# A minibinder against an Acidobacteriota ACT domain-containing protein

The binder covered an exposed strand edge on the target, together with the start of a neighbouring helix and the loops flanking them. The target was an ACT domain-containing protein from unclassified Acidobacteriota, and the design was a 63-residue minibinder.

Target sequence: MPIVTQFSVALENRPGSLAQACSELAAKAVNIEAIMTPDARGTGMVRLVVNHTDTARKVFEAMGVKFTEEKVLAVRMSDRPGALGRATRKLAENSINIEYAYGSIEKGAPKALIVVAVSNLEKAAALLK

Starting binder sequence: MRELSEEELEKVDFDDESRRKFRNIAADLGGYEYRAYEQDEYVQAVFKNEETDTLFVFLIEKN

The two are predicted to dock like this:
Amino acid sequence: MPIVTQFSVALENRPGSLAQACSELAAKAVNIEAIMTPDARGTGMVRLVVNHTDTARKVFEAMGVKFTEEKVLAVRMSDRPGALGRATRKLAENSINIEYAYGSIEKGAPKALIVVAVSNLEKAAALLK
Amino acid sequence: MRELSEEELEKVDFDDESRRKFRNIAADLGGYEYRAYEQDEYVQAVFKNEETDTLFVFLIEKN
């Protein structure tokens, strides 16, 4: 199913804060599947989706960082042209707004995971099965 | 973090699969205005629809 948990994590605005969080997750065998960092101003929340939600929650709790969770869409995109365009068009045709989206292209990764925050999650999930 | 021109972006060392995936995303978002920013290990591509303020943000690992 395409509905997953996104963490929004408030990291201190200092050198190494993100790297430390990534290291703590890696130490517990948690992979980050998608991440959205703040812009160059270095403020705001880091958004991420991971492969082991319960473990990640415990890591953030142990670190003492403030975080929230929300449900978002995760779409695994084929590398064929038009996949993202078809998904976004289908949402628009059904009056579902995309508030933001993010993803990562990593060397060796078989498919890109695209995280999409939408105005009507349950309707969007039914449309994009 | 330094903004890249289109010419500079074409010269970034991505592996072939990553470049193909990025080009497919950029084609799918051809109606969006985008800017690219270089970091140590990644390029951050930000696609924005100015009418709706919708953002698509991608990190692409460099080779």
């Amino acid at each position: 199913m395409p509905i997953v948990t996104q963490f929004s994590v408030a990291l201190e605005n200092r050198p190494g804060s993100l790297a430390q969080a990534c290291s703590e997750l890696a130490a517990k065998a948690v992979n980050i599947e998608a991440i959205m960092t703040p812009d160059a101003r270095g403020t705001g929340m880091v958004r991420l989706v991971v492969n082991h939600t319960d473990t990640a929650r415990k890591v953030f709790e142990a670190m003492g960082v403030k975080f929230t969770e929300e449900k978002v869409l995760a779409v695994r995109m084929s590398d064929r042209p038009g996949a993202l365009g078809r998904a976004t068009r289908k949402l628009a045709e059904n009056s579902i707004n995309i508030e933001y989206a993010y993803g990562s292209i990593e060397k060796g990764a078989p498919k890109a995971l695209i995280v999409v925050a939408v105005s009507n999650l349950e309707k969007a999930a039914a449309l994009l099965k | 973090m330094r903004e890249l021109s289109e010419e500079e972006l074409e010269k970034v060392d991505f592996d072939d699969e990553s470049r193909r995936k990025f080009r497919n995303i950029a084609a799918d978002l051809g109606g969006y205005e985008y800017r690219a920013y270089e970091q140590d290990e990644y390029v951050q591509a930000v696609f924005k629809n100015e009418e709706t303020d919708t953002l698509f943000v991608f990190l692409i690992e460099k080779n």

Nothing was tested at the bench: all structures and effects on binding were computed predictions.

In the starting model, the binder's third strand paired with the backbone of target Ala101, Gly103 and Ile105, while its second helix lay across the target's Asp79 to Gly85 stretch. Each design was built on the running best, initially the starting binder. Target residues are always labelled as such below, and all others belong to the binder.

## 1. p.Ser18Ala, p.Lys21Arg and p.Glu61Arg

In the second helix, Ser18 grazed target Ile105 to Lys107, while Lys21 rested on target Ile105 and hydrogen-bonded to the target Ala109 backbone. Glu61, in the third strand, paired with target Ile105 near target Glu106. With these substitutions in place, the target was predicted to be engaged worse than by the starting binder. No reliable pose emerged, and no single substitution could be blamed.

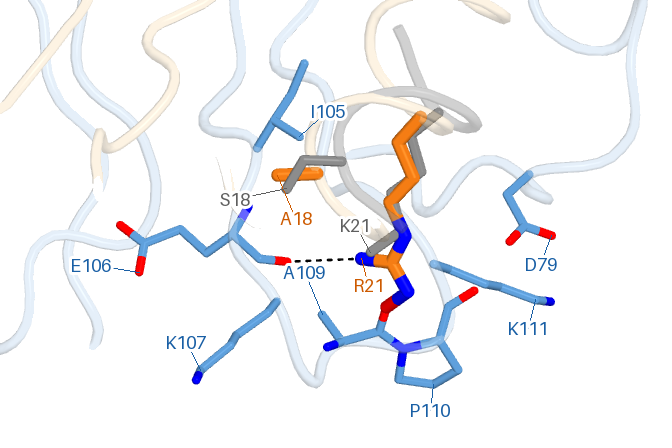
The p.Lys21Arg and p.Ser18Ala sites, with old side chains in gray, new ones in orange, and target residues including Asp79, Ile105 and Lys107 in blue. The close-ups each come from a single predicted structure, whose polar contacts are dashed; the description keeps to bonds found in a majority of the models.

## 2. p.Glu6Leu, p.Glu17Ser and p.Gln39Met

Glu6 in the first helix and Gln39 in a loop made no lasting target contact, while Glu17 in the second helix sat near the like charge of target Asp79. The binder bearing all three substitutions was predicted to stick far better, and it became the running best. Ser17 hydrogen-bonded to target Asp79, and Asp15 gained contacts with target Lys107 and Gly108. Leu6 and Met39 stayed off the interface. Trading repulsion for a hydrogen bond was a plausible explanation, although the serine was never tested alone.

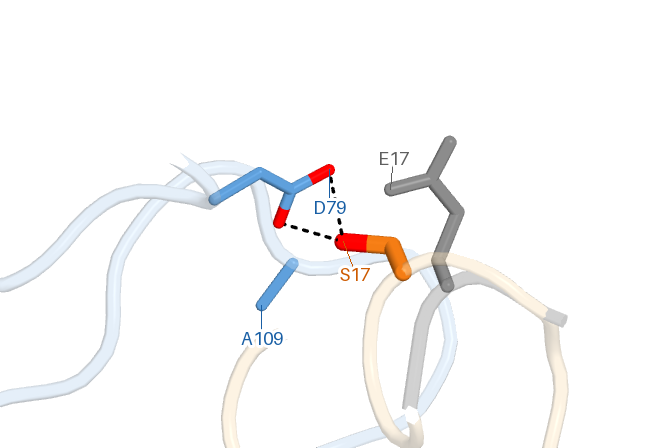
The p.Glu17Ser substitution beside target Asp79 and Ala109.

## 3. p.Asp28Asn, p.Gln44Met and p.Phe58Tyr

Asp28 in the second helix hydrogen-bonded to the backbone of target Leu84 and Gly85. In the sheet, Gln44 brushed target Thr37, and Phe58 lay against target Tyr102, Gly103 and Ile114. If these substitutions were introduced, binding was expected to weaken greatly. The complex could not be placed confidently. Asparagine lacks the negative charge that suits the start of a helix, but either accompanying change could also have been responsible.

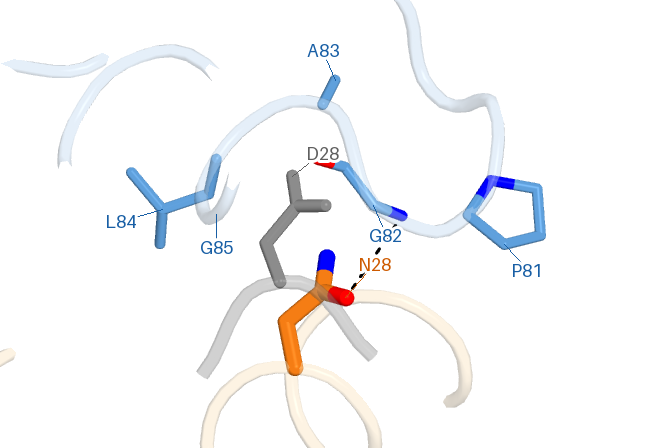
The p.Asp28Asn substitution beside target Pro81 through Gly85.

## 4. p.Asn63Arg

Asn63, the last residue, made only glancing contact with target Lys107. When the arginine was assessed, the binder performed like the running best in the prediction. Arg63 was equally peripheral, which probably explained the indifference, and it was not kept.

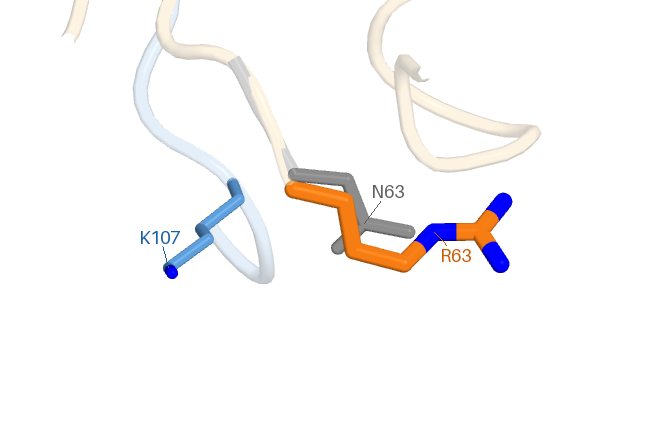
The p.Asn63Arg substitution near target Lys107.

## 5. p.Asp28Tyr, p.Thr54Gln and p.Glu61Arg

Asp28 capped the target helix. In the third strand, Thr54 touched and hydrogen-bonded to target Ile98, and Glu61 lay against target Glu106 and Lys107. The variant showed reduced predicted binding. Tyr28 exchanged the capping bonds for one to target Thr88, Gln54 kept its hydrogen bond but lost its packing, and Arg61 formed a salt bridge with target Glu106. Leu29 and Phe56 also left target Leu84. The new polar contacts apparently did not repay these combined losses.

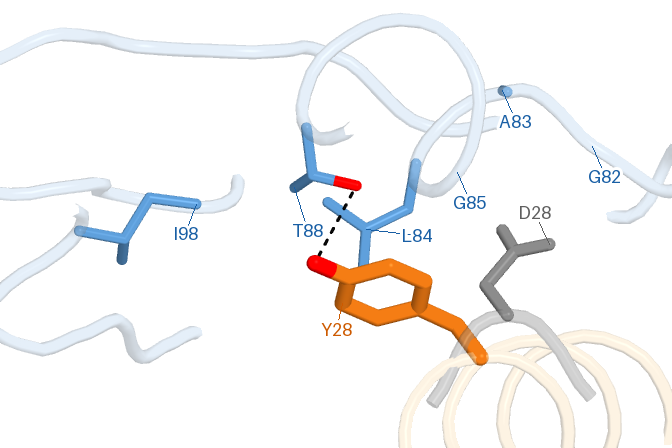
The p.Asp28Tyr substitution with target Leu84, Gly85 and Thr88.

## 6. p.Asp15Ala

Asp15, in the loop before the second helix, leaned on target Lys107 and hydrogen-bonded to the target Gly108 backbone. With alanine in place, the modelled engagement was worse than that of the running best. Ala15 scarcely reached target Lys107 and the hydrogen bond disappeared, suggesting that a methyl group offered too little to hold this loop.

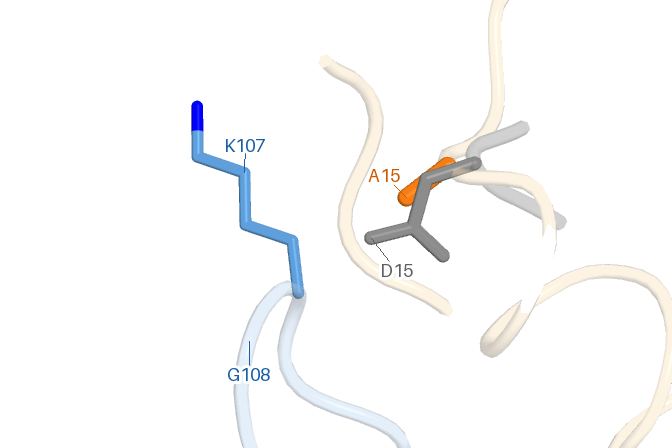
The p.Asp15Ala substitution beside target Lys107 and Gly108.

## 7. p.Ser17Tyr

Ser17 hydrogen-bonded to target Asp79. The binder bearing tyrosine was predicted to stick far worse than the running best. Tyr17 still bonded to target Asp79 and also reached the target Pro110 backbone, but Asp15 and Lys21 lost their respective bonds to target Gly108 and Ala109. The bulky ring may have gained its contacts at its neighbours' expense.

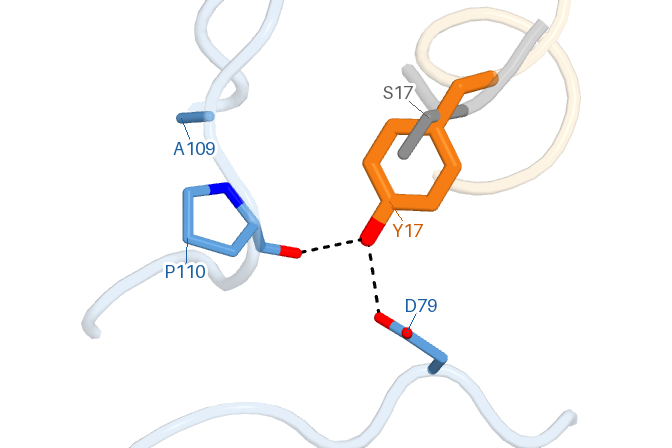
The p.Ser17Tyr substitution with target Asp79, Ala109 and Pro110.

## 8. p.Phe58Tyr

Phe58 projected from the pairing strand onto target Tyr102, Gly103 and Ile114. If tyrosine alone was introduced, binding was expected to fall sharply. Of those partners, Tyr58 retained only target Gly103. This largely nonpolar site probably had neither room nor a hydrogen-bond partner for the added hydroxyl.

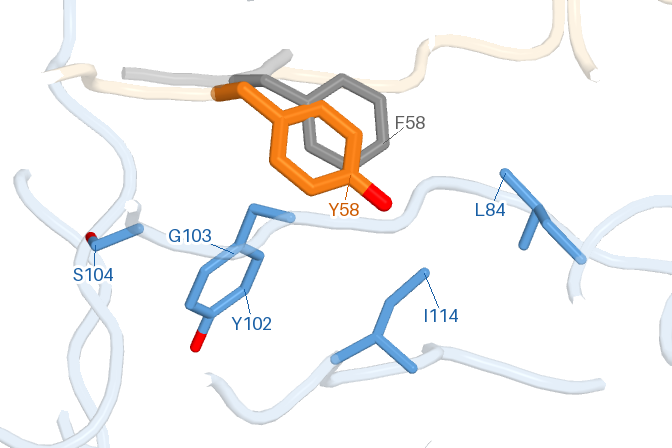
The p.Phe58Tyr substitution among target Leu84, Tyr102, Gly103 and Ile114.

## 9. p.Phe56Tyr

Phe56, on the same face of the strand, nestled against target Leu84, Thr88, Ile98 and Ala101. On assessment, the binder's predicted performance matched the running best. Tyr56 kept only target Ala101, while Ile25 gained target Ile114. The contacts did not readily explain this tolerance, and phenylalanine was retained.

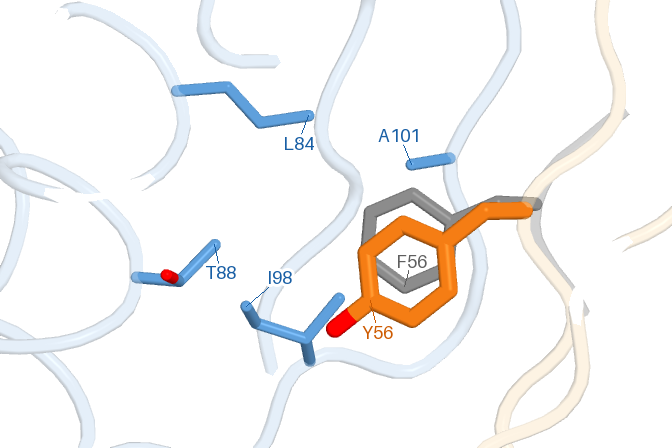
The p.Phe56Tyr substitution among target Leu84, Thr88, Ile98 and Ala101.

## 10. p.Ser18Pro

Ser18, near the start of the second helix, only skimmed target Ile105 to Lys107. The proline variant showed improved predicted binding and became the running best. Pro18 rested against target Lys107, Lys21 gained target Pro110 and Ala112, and Ile25 reached target Ile105, although Asp15 lost its bond to target Gly108. Proline often suits a helix's first turn, and its rigid ring may have seated this helix against the target loop.

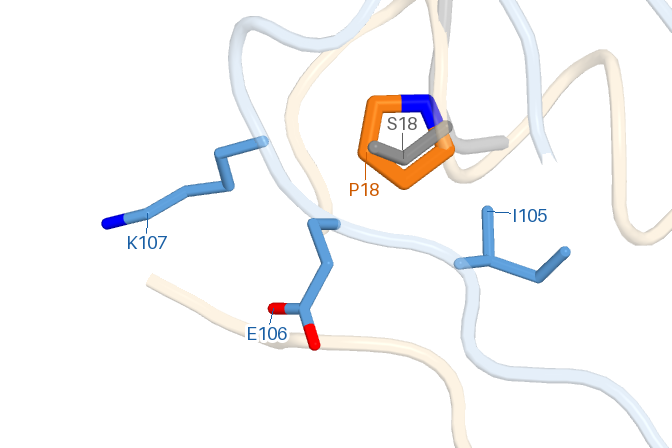
The p.Ser18Pro substitution beside target Ile105, Glu106 and Lys107.

## 11. p.Asp15Ser, p.Lys21Met and p.Leu55Pro

Asp15 touched target Lys107, and Leu55 paired with the target Ala101 backbone. Lys21 formed a salt bridge with target Asp79 and bonded to the backbone of target Ala109 and Pro110. With these substitutions in place, predicted engagement was worse than for the running best. Ser15 made only slight contact, and Met21 kept most of the packing but none of the polar bonds. Pro55, which has no backbone amide hydrogen, lost its strand pairing, and Thr54 left target Ile98. Any of these losses could have contributed.

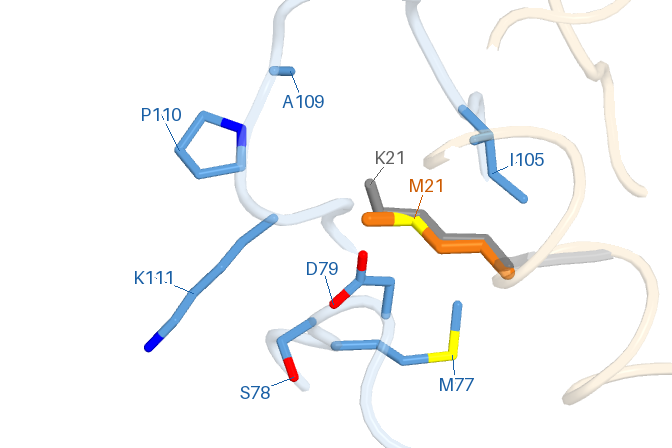
The p.Lys21Met substitution with target Asp79, Ile105, Ala109 and Pro110.

## 12. p.Tyr42Arg

Tyr42, in the second strand, lay against target Glu106 and hydrogen-bonded to it. The binder bearing arginine was computed to stick far worse than the running best. Arg42 made a salt bridge with that glutamate but lost the packing, and Lys21 lost contacts with target Met77 and Pro110. A flexible charge pair was apparently a poor replacement for the ring's fit.

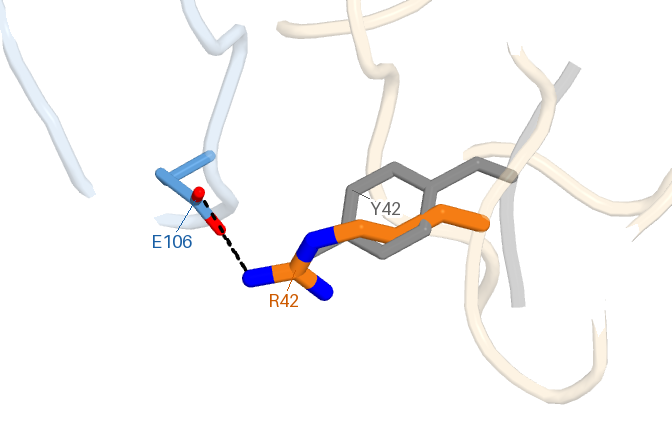
The p.Tyr42Arg substitution beside target Glu106.

## 13. p.Gln44Lys

Gln44, also in the second strand, lightly touched target Thr37. If lysine was introduced, binding was expected to weaken severely. No dependable pose was obtained, and the slight original contact did not explain so large an effect.

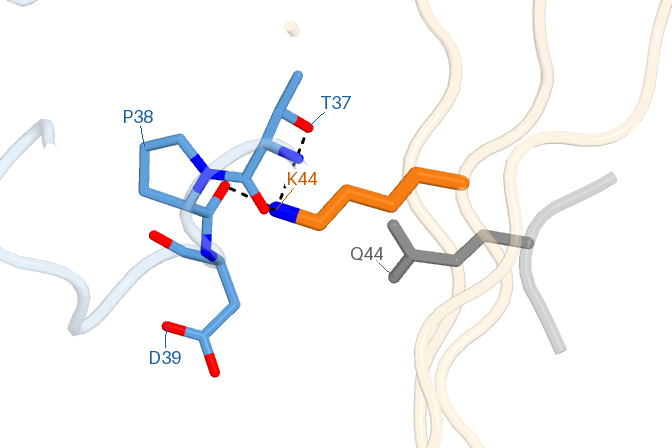
The p.Gln44Lys substitution near target Thr37, Pro38 and Asp39.

## 14. p.Asp15Tyr, p.Ile25Val and p.Leu59Phe

Asp15 touched target Lys107, Ile25 in the second helix spanned target Met77 and Ile105, and Leu59 paired with target Gly103 and Ile105. Assessed with all three changes, the binder was predicted to underperform the running best by a wide margin. Tyr15 and Phe59 preserved their predecessors' contacts, but Val25 lost target Ile105 and Glu61 no longer lay against target Lys107. Looser packing may have mattered, though the cause was not isolated.

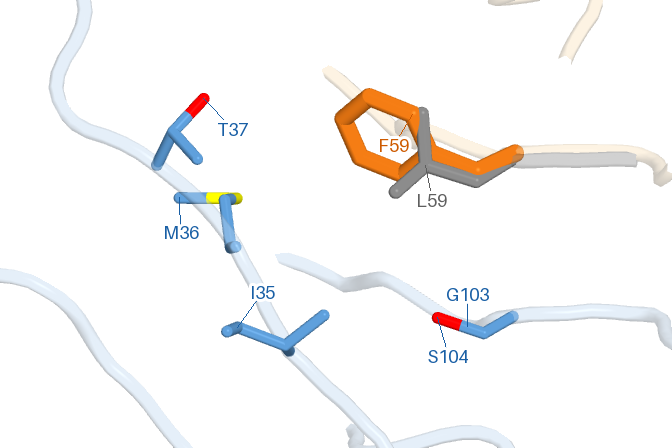
The p.Leu59Phe substitution near target Ile35, Met36, Thr37 and Gly103.

## 15. p.Asp15Gln, p.Ser17Gly and p.Phe56Trp

Asp15 met target Lys107, Ser17 bonded to target Asp79, and Phe56 covered the patch around target Leu84 and Ile98. The variant showed greatly reduced predicted binding. Gln15 and Trp56 kept the same partners, but Gly17 made no lasting contact and Lys21 lost its salt bridge. A weaker hold on target Asp79 was one possible cause, alongside glycine's flexibility and tryptophan's bulk.

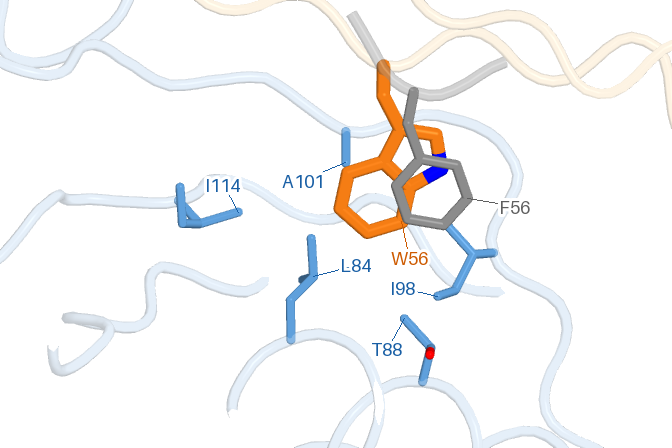
The p.Phe56Trp substitution among target Leu84, Thr88, Ile98 and Ala101.

## 16. p.Asp15Ser

Asp15 rested against target Lys107. With serine alone in place, the target was predicted to be engaged as well as by the running best, which stayed unchanged. Ser15 preserved that contact, unlike the earlier alanine. The bond to target Gly108 was also already absent with Pro18 present, so there may have been less to lose.

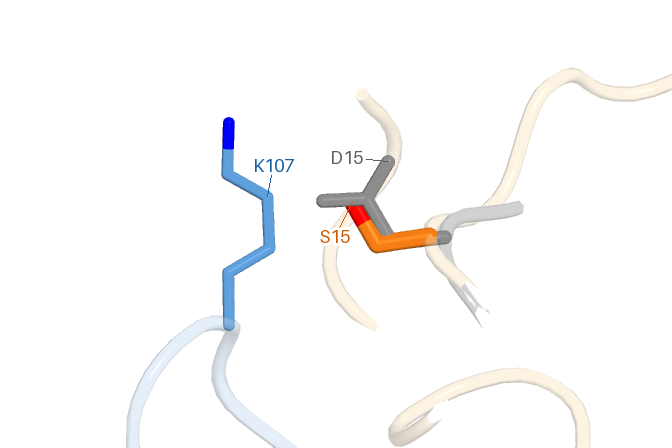
The p.Asp15Ser substitution beside target Lys107.

## 17. p.Asn24Lys

Asn24, in the second helix, hydrogen-bonded to the target Asp79 backbone and touched target Pro81. The binder bearing lysine was predicted to stick far less well than the running best. Lys24 found no stable partner, Ser17 lost target Asp79, and Lys21 lost target Met77 and Ser78. The short amide probably fitted this loop in a way that a long, charged side chain could not.

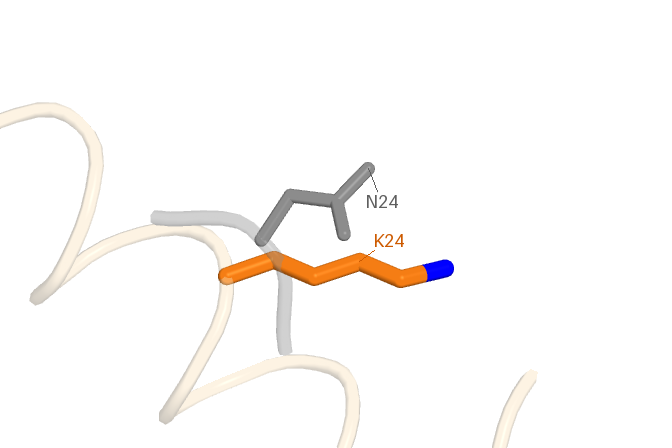
The p.Asn24Lys substitution, with the old binder laid onto the new pose and no target residue close enough to draw.

## 18. p.Glu61Lys

Glu61 paired with target Ile105 and bonded to the target Lys107 backbone, close to the like charge of target Glu106. If lysine was introduced, binding was expected to weaken greatly. The model gave no trustworthy pose to explain why. Both designs containing Arg61 had also fared worse, so a positive charge beside target Lys107 may have been unfavourable despite the nearby glutamate.

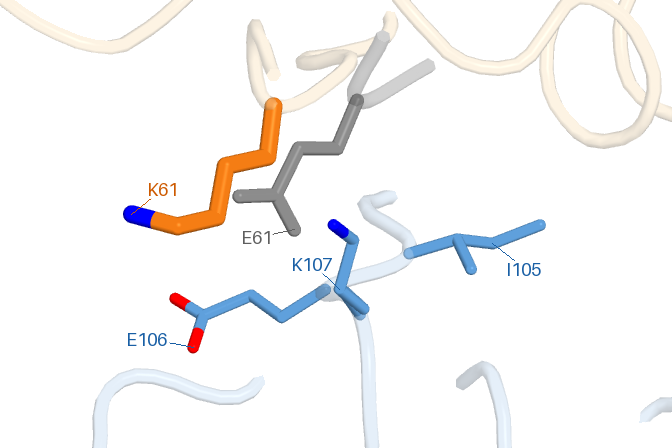
The p.Glu61Lys substitution beside target Ile105, Glu106 and Lys107.

## The final design

Design 10 was the overall best, carrying p.Glu6Leu, p.Glu17Ser, p.Ser18Pro and p.Gln39Met. Its predicted binding was far better than that of the starting binder, and its interface was modelled with confidence.

Final binder sequence: MRELSLEELEKVDFDDSPRRKFRNIAADLGGYEYRAYEMDEYVQAVFKNEETDTLFVFLIEKN

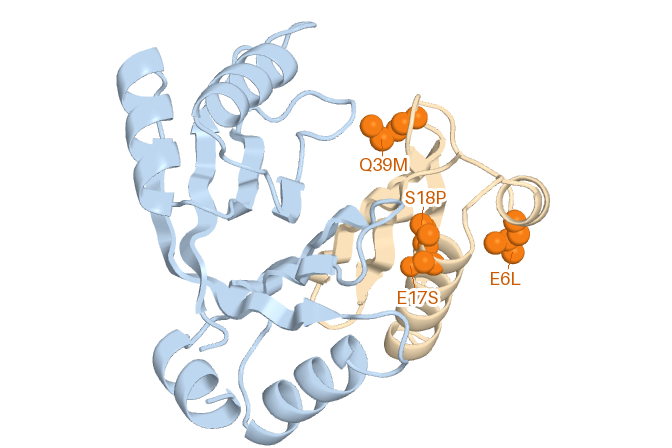
The whole final complex, with the target in pale blue, the binder in pale orange, and side chains that differ from the start as orange spheres.

## What this target wanted from a binder

The predictions favoured a strand paired with the target's edge through the backbones of Leu55, Val57, Leu59 and Glu61, with aromatic rings covering the adjacent nonpolar surface. Position 58 preferred phenylalanine, whereas position 56 also tolerated tyrosine. Tyr42, Gln44 and Glu61 were each favoured over a positively charged replacement.

Along the helix, the favoured arrangement had a small hydrogen-bonding residue at 17, proline at 18, Lys21 bridging two target loops, and Asn24 against the target backbone. It also retained nonpolar Ile25 and the helix-capping Asp28. The evidence for positions 21, 25 and 28 came only from combined substitutions. In the preceding loop, position 15 accepted aspartate or serine.

The predictions argued against alanine at 15, a bulky ring at 17, a hydroxyl at 58 and, less directly, proline within the pairing strand. They also disfavoured new positive side chains at 24, 42, 44 and 61, even where an acidic target residue offered a salt bridge.